Client: My target is the BRCT domain of Syntrophus aciditrophicus DNA ligase: PRSAPLTGKTFVFTGALSRMTRDEAKQIVESLGGQAAGTVTKKTDYVVAGEAAGSKLQKAQKAGIAILSEEEFLRLAGKI

My starting nanobody is: QVQLVESGGGLVQAGGSLRLSCAASGFTRDNYFMAWFRRAPGKEREFVAAIVGDLGATFYTDSVKGRFTISRDHAKNTVSLQMNSLRPEDTAVYYCAASLSVLSIESAGSWAYWGQGTRVTVSA

The two are predicted to dock like this:
């Protein structure tokens, strides 16, 4: 894959991640050129939803922000 | 309003190729997901392939990996499915799907918008 395929994209992680820590998720996004943020805004490009995702998932749904599962994110990132 | 229009279906001999196309309109964001599903006679809709918004990452069901390629033309708002090395078991009506939110890519119920379908028949 490209060395920076997520350039210019902002990710928010929500819910309980089962395969990685939040810091690991952030490092993965940043290693691919993207940014990880703690809050869903209109600038958020993707939300990655783990187990029991709460208000951040609901906010993303209402704002029409694209949502990935943890597994889909890992496949996108080349980790599985 | 969101509209998806498929084209490119037809009859082809086993080992042959077809290219399906789906034109999308009515979306306000560029990072929506697009996918192809198919329904063989007597079966439920089956996930075939998906492409993630403007990232370009692709996903395939195991039975089509290496034979089918999904691609997207953002300028034309189209998604295509290049189907090579076709087999009789690929015979189905193929549906284009799209959504802003997909929690389970392989579940048809996760997709918000659907096209009318285009028939692909692969003869032995």
């Amino acid at each position: 894959p490209r060395s920076a395929p997520l350039t210019g994209k902002t990710f928010v992680f929500t819910g309980a991640l089962s395969r990685m820590t939040r810091d690991e998720a952030k490092q993965i996004v940043e290693s691919l050129g993207g940014q990880a943020a703690g809050t869903v805004t209109k600038k958020t490009d993707y939300v990655v939803a783990g187990e029991a995702a709460g208000s951040k998932l609901q906010k993303a749904q209402k704002a029409g922000i694209a949502i990935l599962s943890e597994e889909e994110f890992l496949r996108l990132a080349g980790k599985i | 309003q969101v509209q998806l229009v498929e084209s490119g279906g037809g009859l082809v001999q086993a080992g042959g190729s077809l290219r399906l196309s789906c034109a999308a309109s009515g979306f306000t964001r560029d990072n929506y997901f697009m996918a192809w599903f198919r329904r063989a006679p007597g079966k439920e809709r089956e996930f075939v392939a998906a492409i993630v918004g403007d990232l370009g990452a692709t996903f395939y069901t195991d039975s089509v990996k290496g034979r089918f390629t999904i691609s997207r033309d953002h300028a034309k708002n189209t998604v295509s499915l290049q189907m090579n090395s076709l087999r009789p078991e690929d015979t189905a009506v193929y549906y284009c799907a799209a959504s802003l939110s997909v929690l389970s890519i392989e579940s048809a119920g996760s997709w918000a918008y659907w096209g009318q379908g285009t028939r692909v028949t692969v003869s032995a």

Where is the site?

Consultant: It spans the target's strand residues Lys9, Tyr46 and Ile67 to Ser69, nearby loops, and helical residues including Gln61, Glu72, Arg75 and Leu76. Numbering is sequential along each chain, without an antibody scheme. All structures and binding effects here are computed, with no experimental test.

Client: What about asparagine in place of Ser104 and methionine in place of Ile105, in the binder's CDR3?

Consultant: The start has no reliable pose, so its contacts are unknown. Computed binding goes up sharply, making this variant the reference to build on. Met105 lies against target Glu72 and forms a backbone hydrogen bond to it, while Asn104 only grazes it. Methionine's flexibility may help, but either substitution could be responsible.

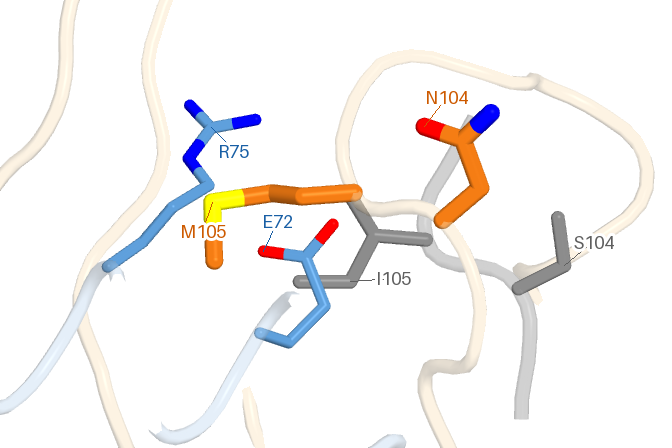
Asparagine in place of Ser104 and methionine in place of Ile105 near target Glu72 and Arg75, with old side chains gray, new ones orange and target residues blue. Each close-up shows one of several predicted models, with close polar atoms joined by dashes; the description keeps to bonds found in a majority of the models.

Client: And glutamate in place of Ser101, with leucine in place of Val102?

Consultant: In CDR3, Ser101 brushes target Ile67, and Val102 pairs backbones with Ile67 and Ser69. The combination is predicted to be very helpful and becomes the reference. Glu101 hydrogen-bonds to target Gln61 and rests on Ile67; Leu102 keeps the pairing and reaches Leu68. Longer side chains probably reinforce the paired strands.

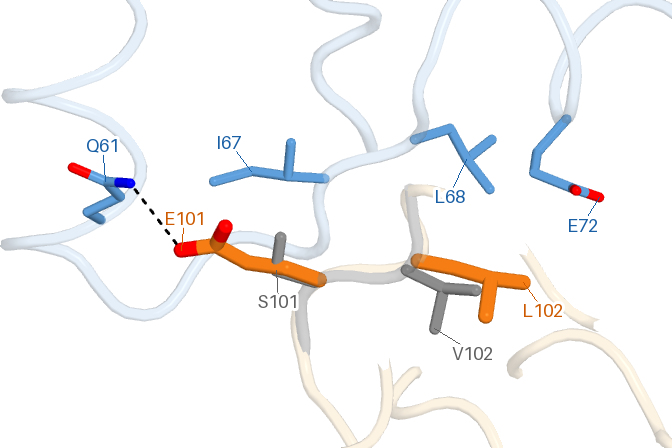
Glutamate in place of Ser101 and leucine in place of Val102, near target Gln61, Ile67 and Leu68.

Client: Aspartate in place of both Ala57 and Leu102?

Consultant: Ala57, in CDR2, skims target Leu76, while Leu102 meets Leu68. Computed binding goes down steeply, and no dependable pose remains. Charges beside these leucines are probably costly to bury.

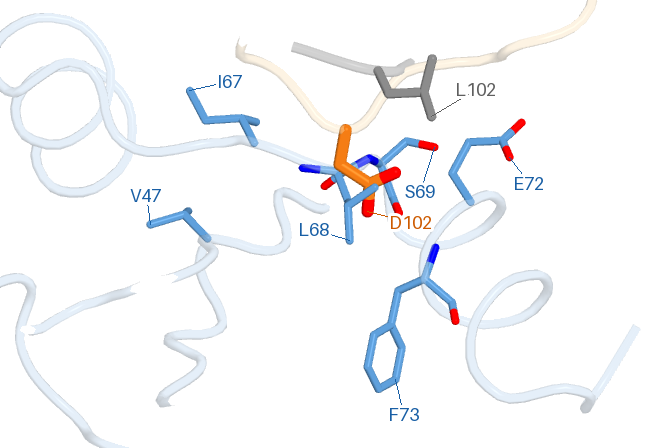
Aspartate in place of Leu102, overlaid on the reference pose near target Leu68 and Glu72.

Client: Valine in place of Leu102, with isoleucine in place of Met105?

Consultant: Leu102 contacts target Leu68, and Met105 now spans Glu72 and Arg75. This is predicted to be very harmful. The Leu68 and Arg75 contacts vanish, as does position 102's backbone bond to target Ser69, suggesting that these beta-branched replacements lack reach.

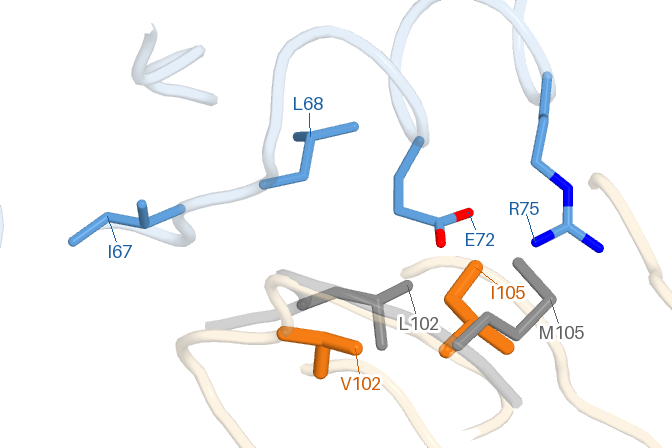
Valine in place of Leu102 and isoleucine in place of Met105, near target Leu68 and Arg75.

Client: What if isoleucine in place of Met105 accompanies serine in place of Glu101?

Consultant: The originals engage target Glu72 and Arg75, and Gln61 and Ile67, respectively. Computed binding falls far below the reference. Ser101 touches only Ile67, and Ile105 retains just the backbone bond to Glu72. Both may be too short.

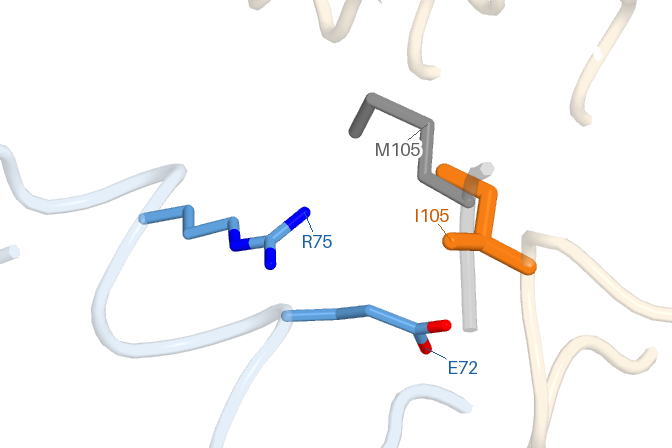
Isoleucine in place of Met105, near target Glu72 and Arg75.

Client: Alanine in place of Asp54, with isoleucine in place of Leu102?

Consultant: Asp54, in CDR2, forms a salt bridge with target Lys9 and hydrogen-bonds to Tyr46; Leu102 adjoins Leu68. Computed binding drops greatly, leaving no trustworthy pose. Losing the charge pair or branching beside the paired backbone could explain it.

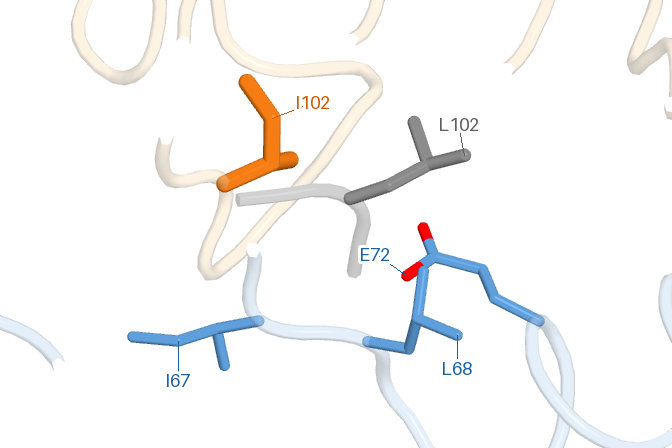
Isoleucine in place of Leu102, near target Ile67, Leu68 and Glu72.

Client: Valine in place of Asn31, and methionine in place of Leu100?

Consultant: CDR1's Asn31 hydrogen-bonds to target Asp45's backbone and touches Tyr46. CDR3's Leu100 meets target Gly64 and pairs backbones with Ile67. The variant is predicted to be severely harmful and cannot be placed reliably. Valine's side chain cannot hydrogen-bond, which may contribute.

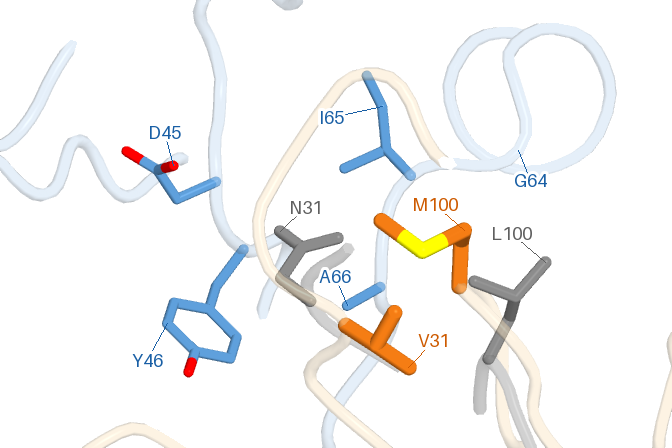
Valine in place of Asn31 and methionine in place of Leu100, near target Asp45, Tyr46 and Gly64.

Client: How about alanine in place of Gly53, plus histidine in place of Leu103?

Consultant: Gly53, in CDR2, grazes target Tyr46; Leu103's backbone bonds to Ser69. Computed binding is about level, so the reference stays. Ala53 finds no lasting contact, and His103 preserves the bond, which presumably needs no particular side chain.

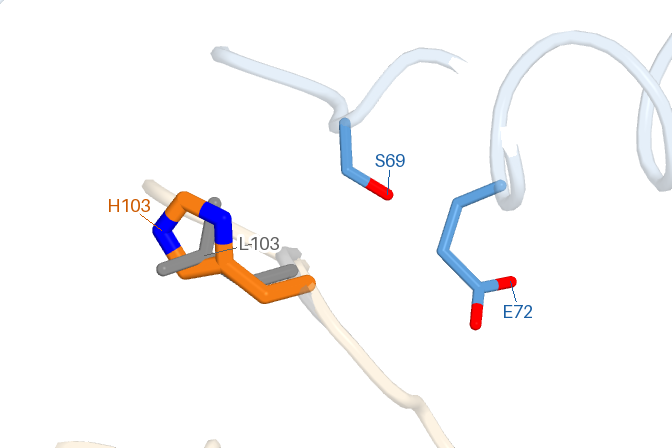
Histidine in place of Leu103, near target Ser69 and Glu72.

Client: Glutamine in place of Leu55 alone?

Consultant: This CDR2 leucine nestles among target Leu6, Lys9, Tyr46 and Leu76. Computed binding goes down heavily. Gln55 shifts to target Arg2 and Pro5, and binder Asp54 loses its bonds to Tyr46. That largely nonpolar patch apparently suits an amide poorly.

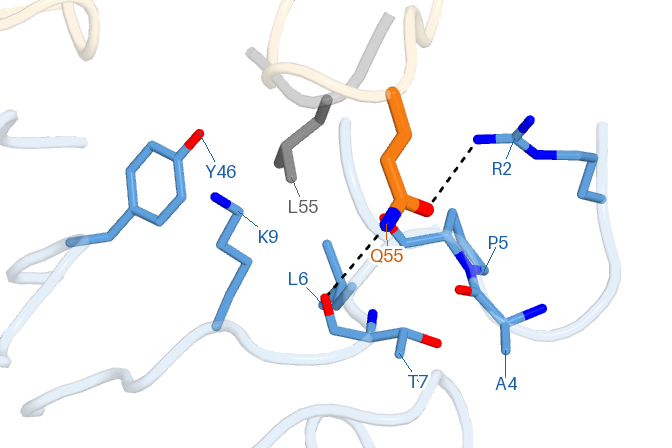
Glutamine in place of Leu55, near target Arg2, Pro5, Leu6 and Tyr46.

Client: Valine in place of Leu100?

Consultant: Leu100 sits against target Gly64, its backbone paired with Ile67. The substitution is predicted to be helpful and joins the reference. Val100 keeps both contacts, while binder Arg29 reaches Gly64 and binder Asn31 hydrogen-bonds to target Tyr46. A smaller side chain may let CDR1 settle closer.

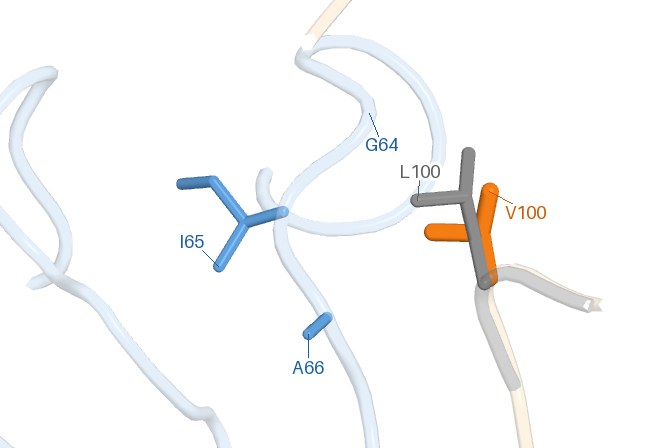
Valine in place of Leu100, near target Gly64, Ile65 and Ala66.

Client: Aspartate in place of Glu101?

Consultant: Glu101 bonds to target Gln61 while lying along Ile67. Computed binding goes down sharply. Asp101 holds Gln61 but leaves Ile67, and binder Leu102 loses its backbone bond to Ser69. With charge unchanged, length seems decisive.

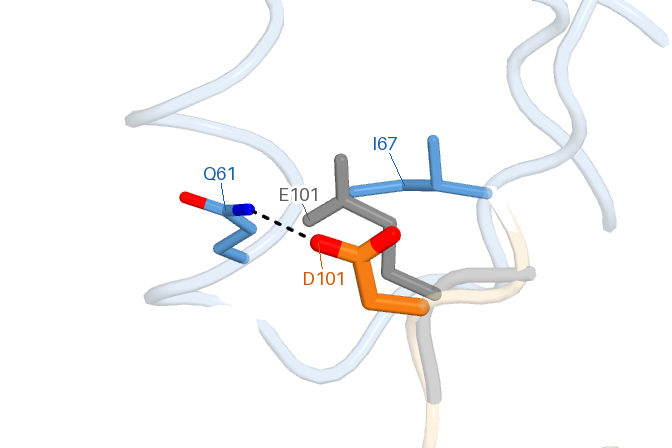
Aspartate in place of Glu101, near target Gln61 and Ile67.

Client: Serine in place of Glu101, with proline in place of Leu102?

Consultant: Together, the originals grip target Gln61 and Ile67 through Ser69. The pair is predicted to be highly harmful. Ser101 keeps only Ile67, and Pro102 has no stable contact. Proline lacks a backbone amide hydrogen, probably disrupting strand pairing.

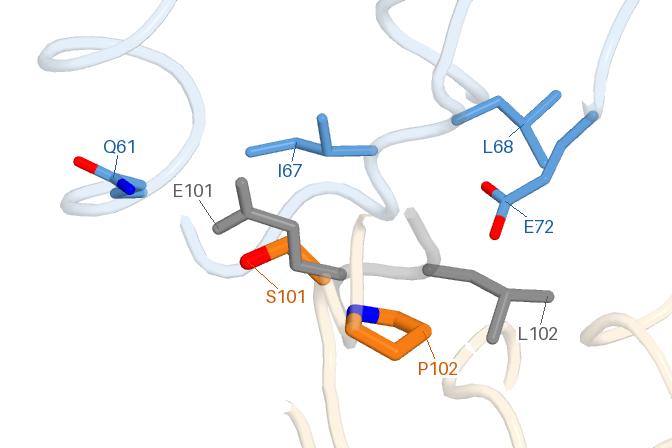
Serine in place of Glu101 and proline in place of Leu102, near target Gln61, Ile67 and Leu68.

Client: Isoleucine in place of Asp54, with aspartate in place of Glu101?

Consultant: Asp54 engages target Lys9 and Tyr46; Glu101 meets Gln61 and Ile67. Computed binding plunges, and the pose becomes uncertain. Asp101 alone is already predicted to be very harmful, so the cost of removing the salt bridge is unclear.

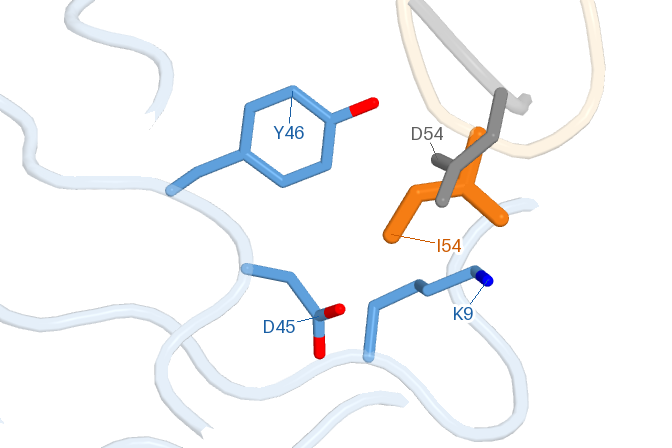
Isoleucine in place of Asp54, overlaid on the reference pose near target Lys9, Asp45 and Tyr46.

Client: Isoleucine in place of Ala57, and serine in place of Leu103?

Consultant: Ala57 hardly reaches target Leu76, and Leu103 bonds to Ser69 through its backbone. Computed binding goes up, and both substitutions enter the reference. Ser103 keeps that bond, Ile57 meets target Pro5, and binder Phe59 gains Leu76, although binder Leu55 and Leu102 leave Leu76 and Leu68, respectively. New nonpolar contact may explain the gain, but neither substitution is isolated.

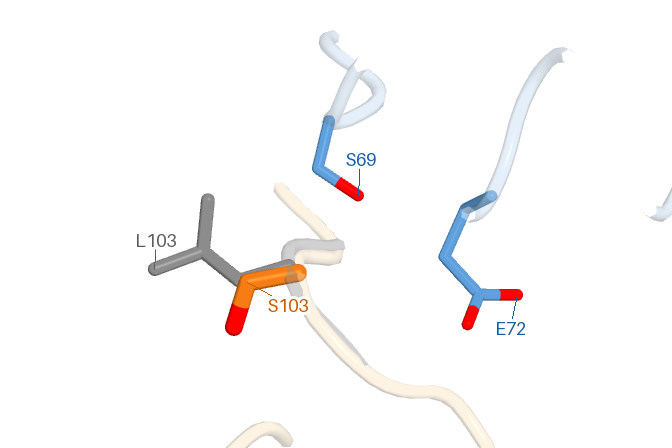
Serine in place of Leu103, near target Ser69 and Glu72.

Client: What does tyrosine in place of Arg29 do?

Consultant: In CDR1, Arg29 hydrogen-bonds to target Lys42's backbone and lies across Gly64 and Ile65. The swap is predicted to be harmful. Tyr29 keeps Gly64 but bonds to target Ala63's backbone instead. A rigid ring may bridge these loops less well.

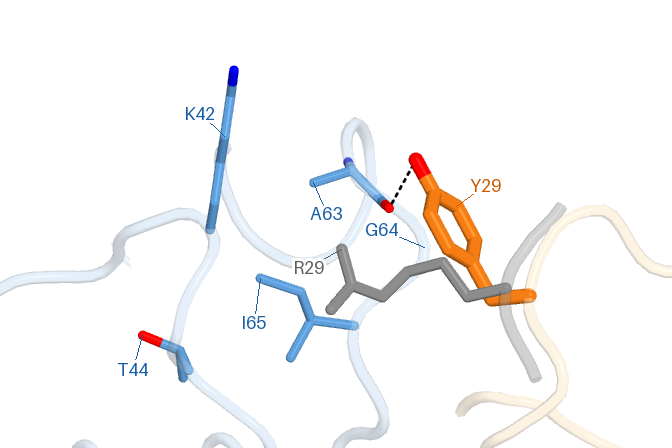
Tyrosine in place of Arg29, near target Lys42, Ala63 and Gly64.

Client: Glutamate in place of Asp54, with phenylalanine in place of Leu55?

Consultant: Both originals contact target Lys9 and Tyr46, and Leu55 also touches Leu6. Computed binding goes far down, with no credible pose. Charge and hydrophobic character are preserved, so extra bulk may be the problem.

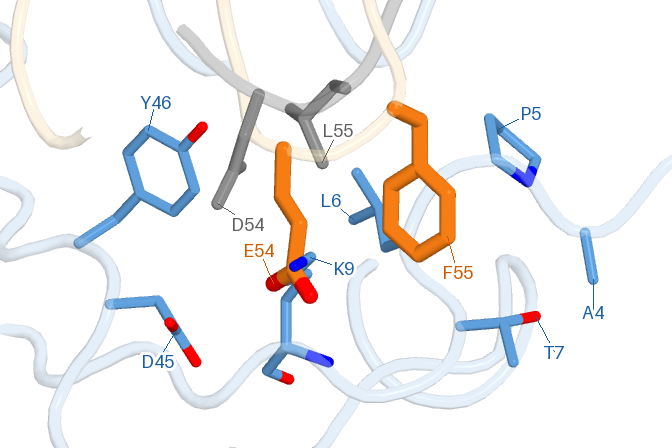
Glutamate in place of Asp54 and phenylalanine in place of Leu55, overlaid on the reference pose near target Leu6, Lys9 and Tyr46.

Client: Asparagine in place of Glu101, and glutamate in place of Met105?

Consultant: Glu101 bonds to target Gln61; Met105 covers Glu72 and Arg75. This is predicted to be strongly harmful. Asn101 touches only target Ile67. Glu105 forms a salt bridge with Arg75 but approaches negatively charged Glu72. Repulsion, lost packing or the missing Gln61 bond may outweigh that bridge.

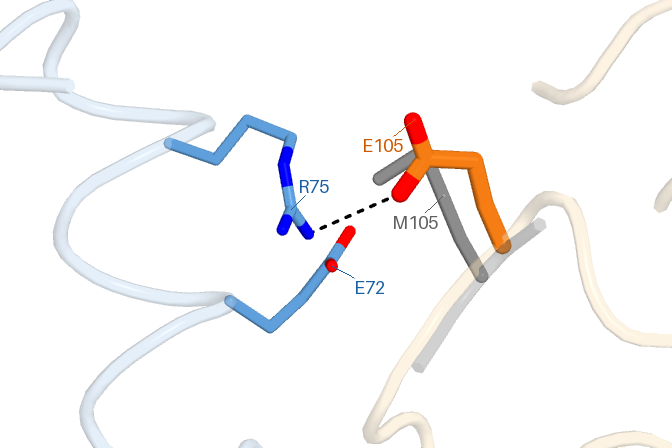
Glutamate in place of Met105, near target Glu72 and Arg75.

Client: Lysine in place of Asn31, with glutamate in place of Phe59?

Consultant: Asn31 hydrogen-bonds to target Asp45 and Tyr46, while CDR2's Phe59 rests on Arg75 and Leu76. Computed binding goes down. Lys31 trades those bonds for a salt bridge with Asp45, and Glu59 retains only Arg75. The charge pair seemingly cannot repay the losses.

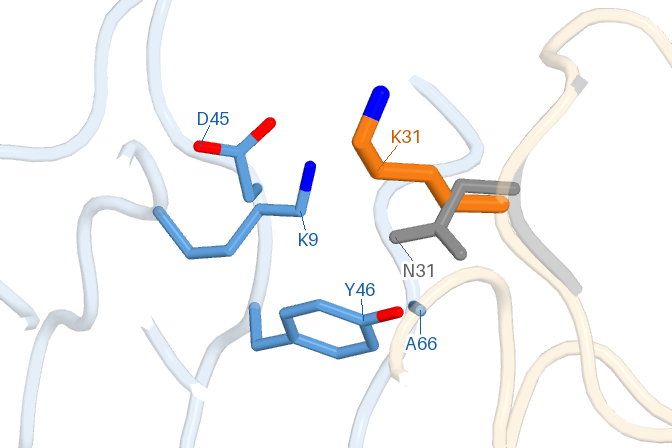
Lysine in place of Asn31, near target Lys9, Asp45 and Tyr46.

Client: Which design is best overall?

Consultant: The reference carrying Ile57, Val100, Glu101, Leu102, Ser103, Asn104 and Met105 has a confidently modeled interface and computed binding far above the start: QVQLVESGGGLVQAGGSLRLSCAASGFTRDNYFMAWFRRAPGKEREFVAAIVGDLGITFYTDSVKGRFTISRDHAKNTVSLQMNSLRPEDTAVYYCAASVELSNMESAGSWAYWGQGTRVTVSA

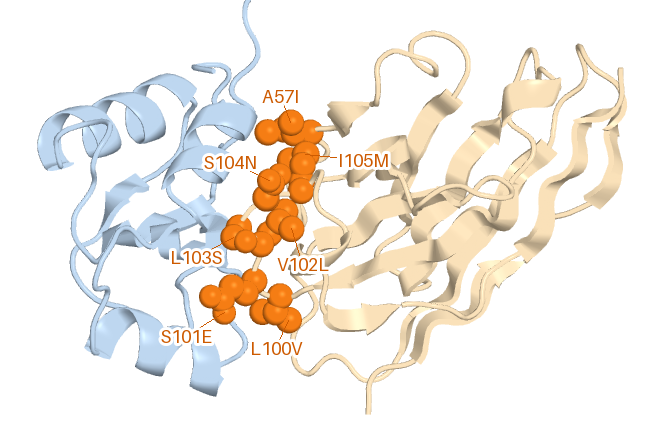
The final complex, with the target pale blue, the binder pale orange and side chains differing from the start as orange spheres.

Client: What does this target want from a binder?

Consultant: The predictions favor a CDR3 whose backbone pairs with target Ile67 and Ser69, with compact valine at binder position 100, glutamate at 101 reaching target Gln61, leucine at 102 and flexible, uncharged methionine at 105. Position 103 appears tolerant.

Around target Tyr46, they favor the binder's hydrogen-bonding Asn31, nonpolar Leu55 and short, acidic Asp54, which pairs with target Lys9. Binder Phe33 also packs there, though no variant tests it. The binder's long Arg29 and hydrophobic Ile57 and Phe59 cover the edges.

They argue most directly against shortening binder Glu101, making Leu55 polar or putting tyrosine at 29. Paired substitutions also caution against proline, charge or beta-branching at 102, extra bulk at 54 and 55, and giving up existing packing and hydrogen bonds for a new salt bridge.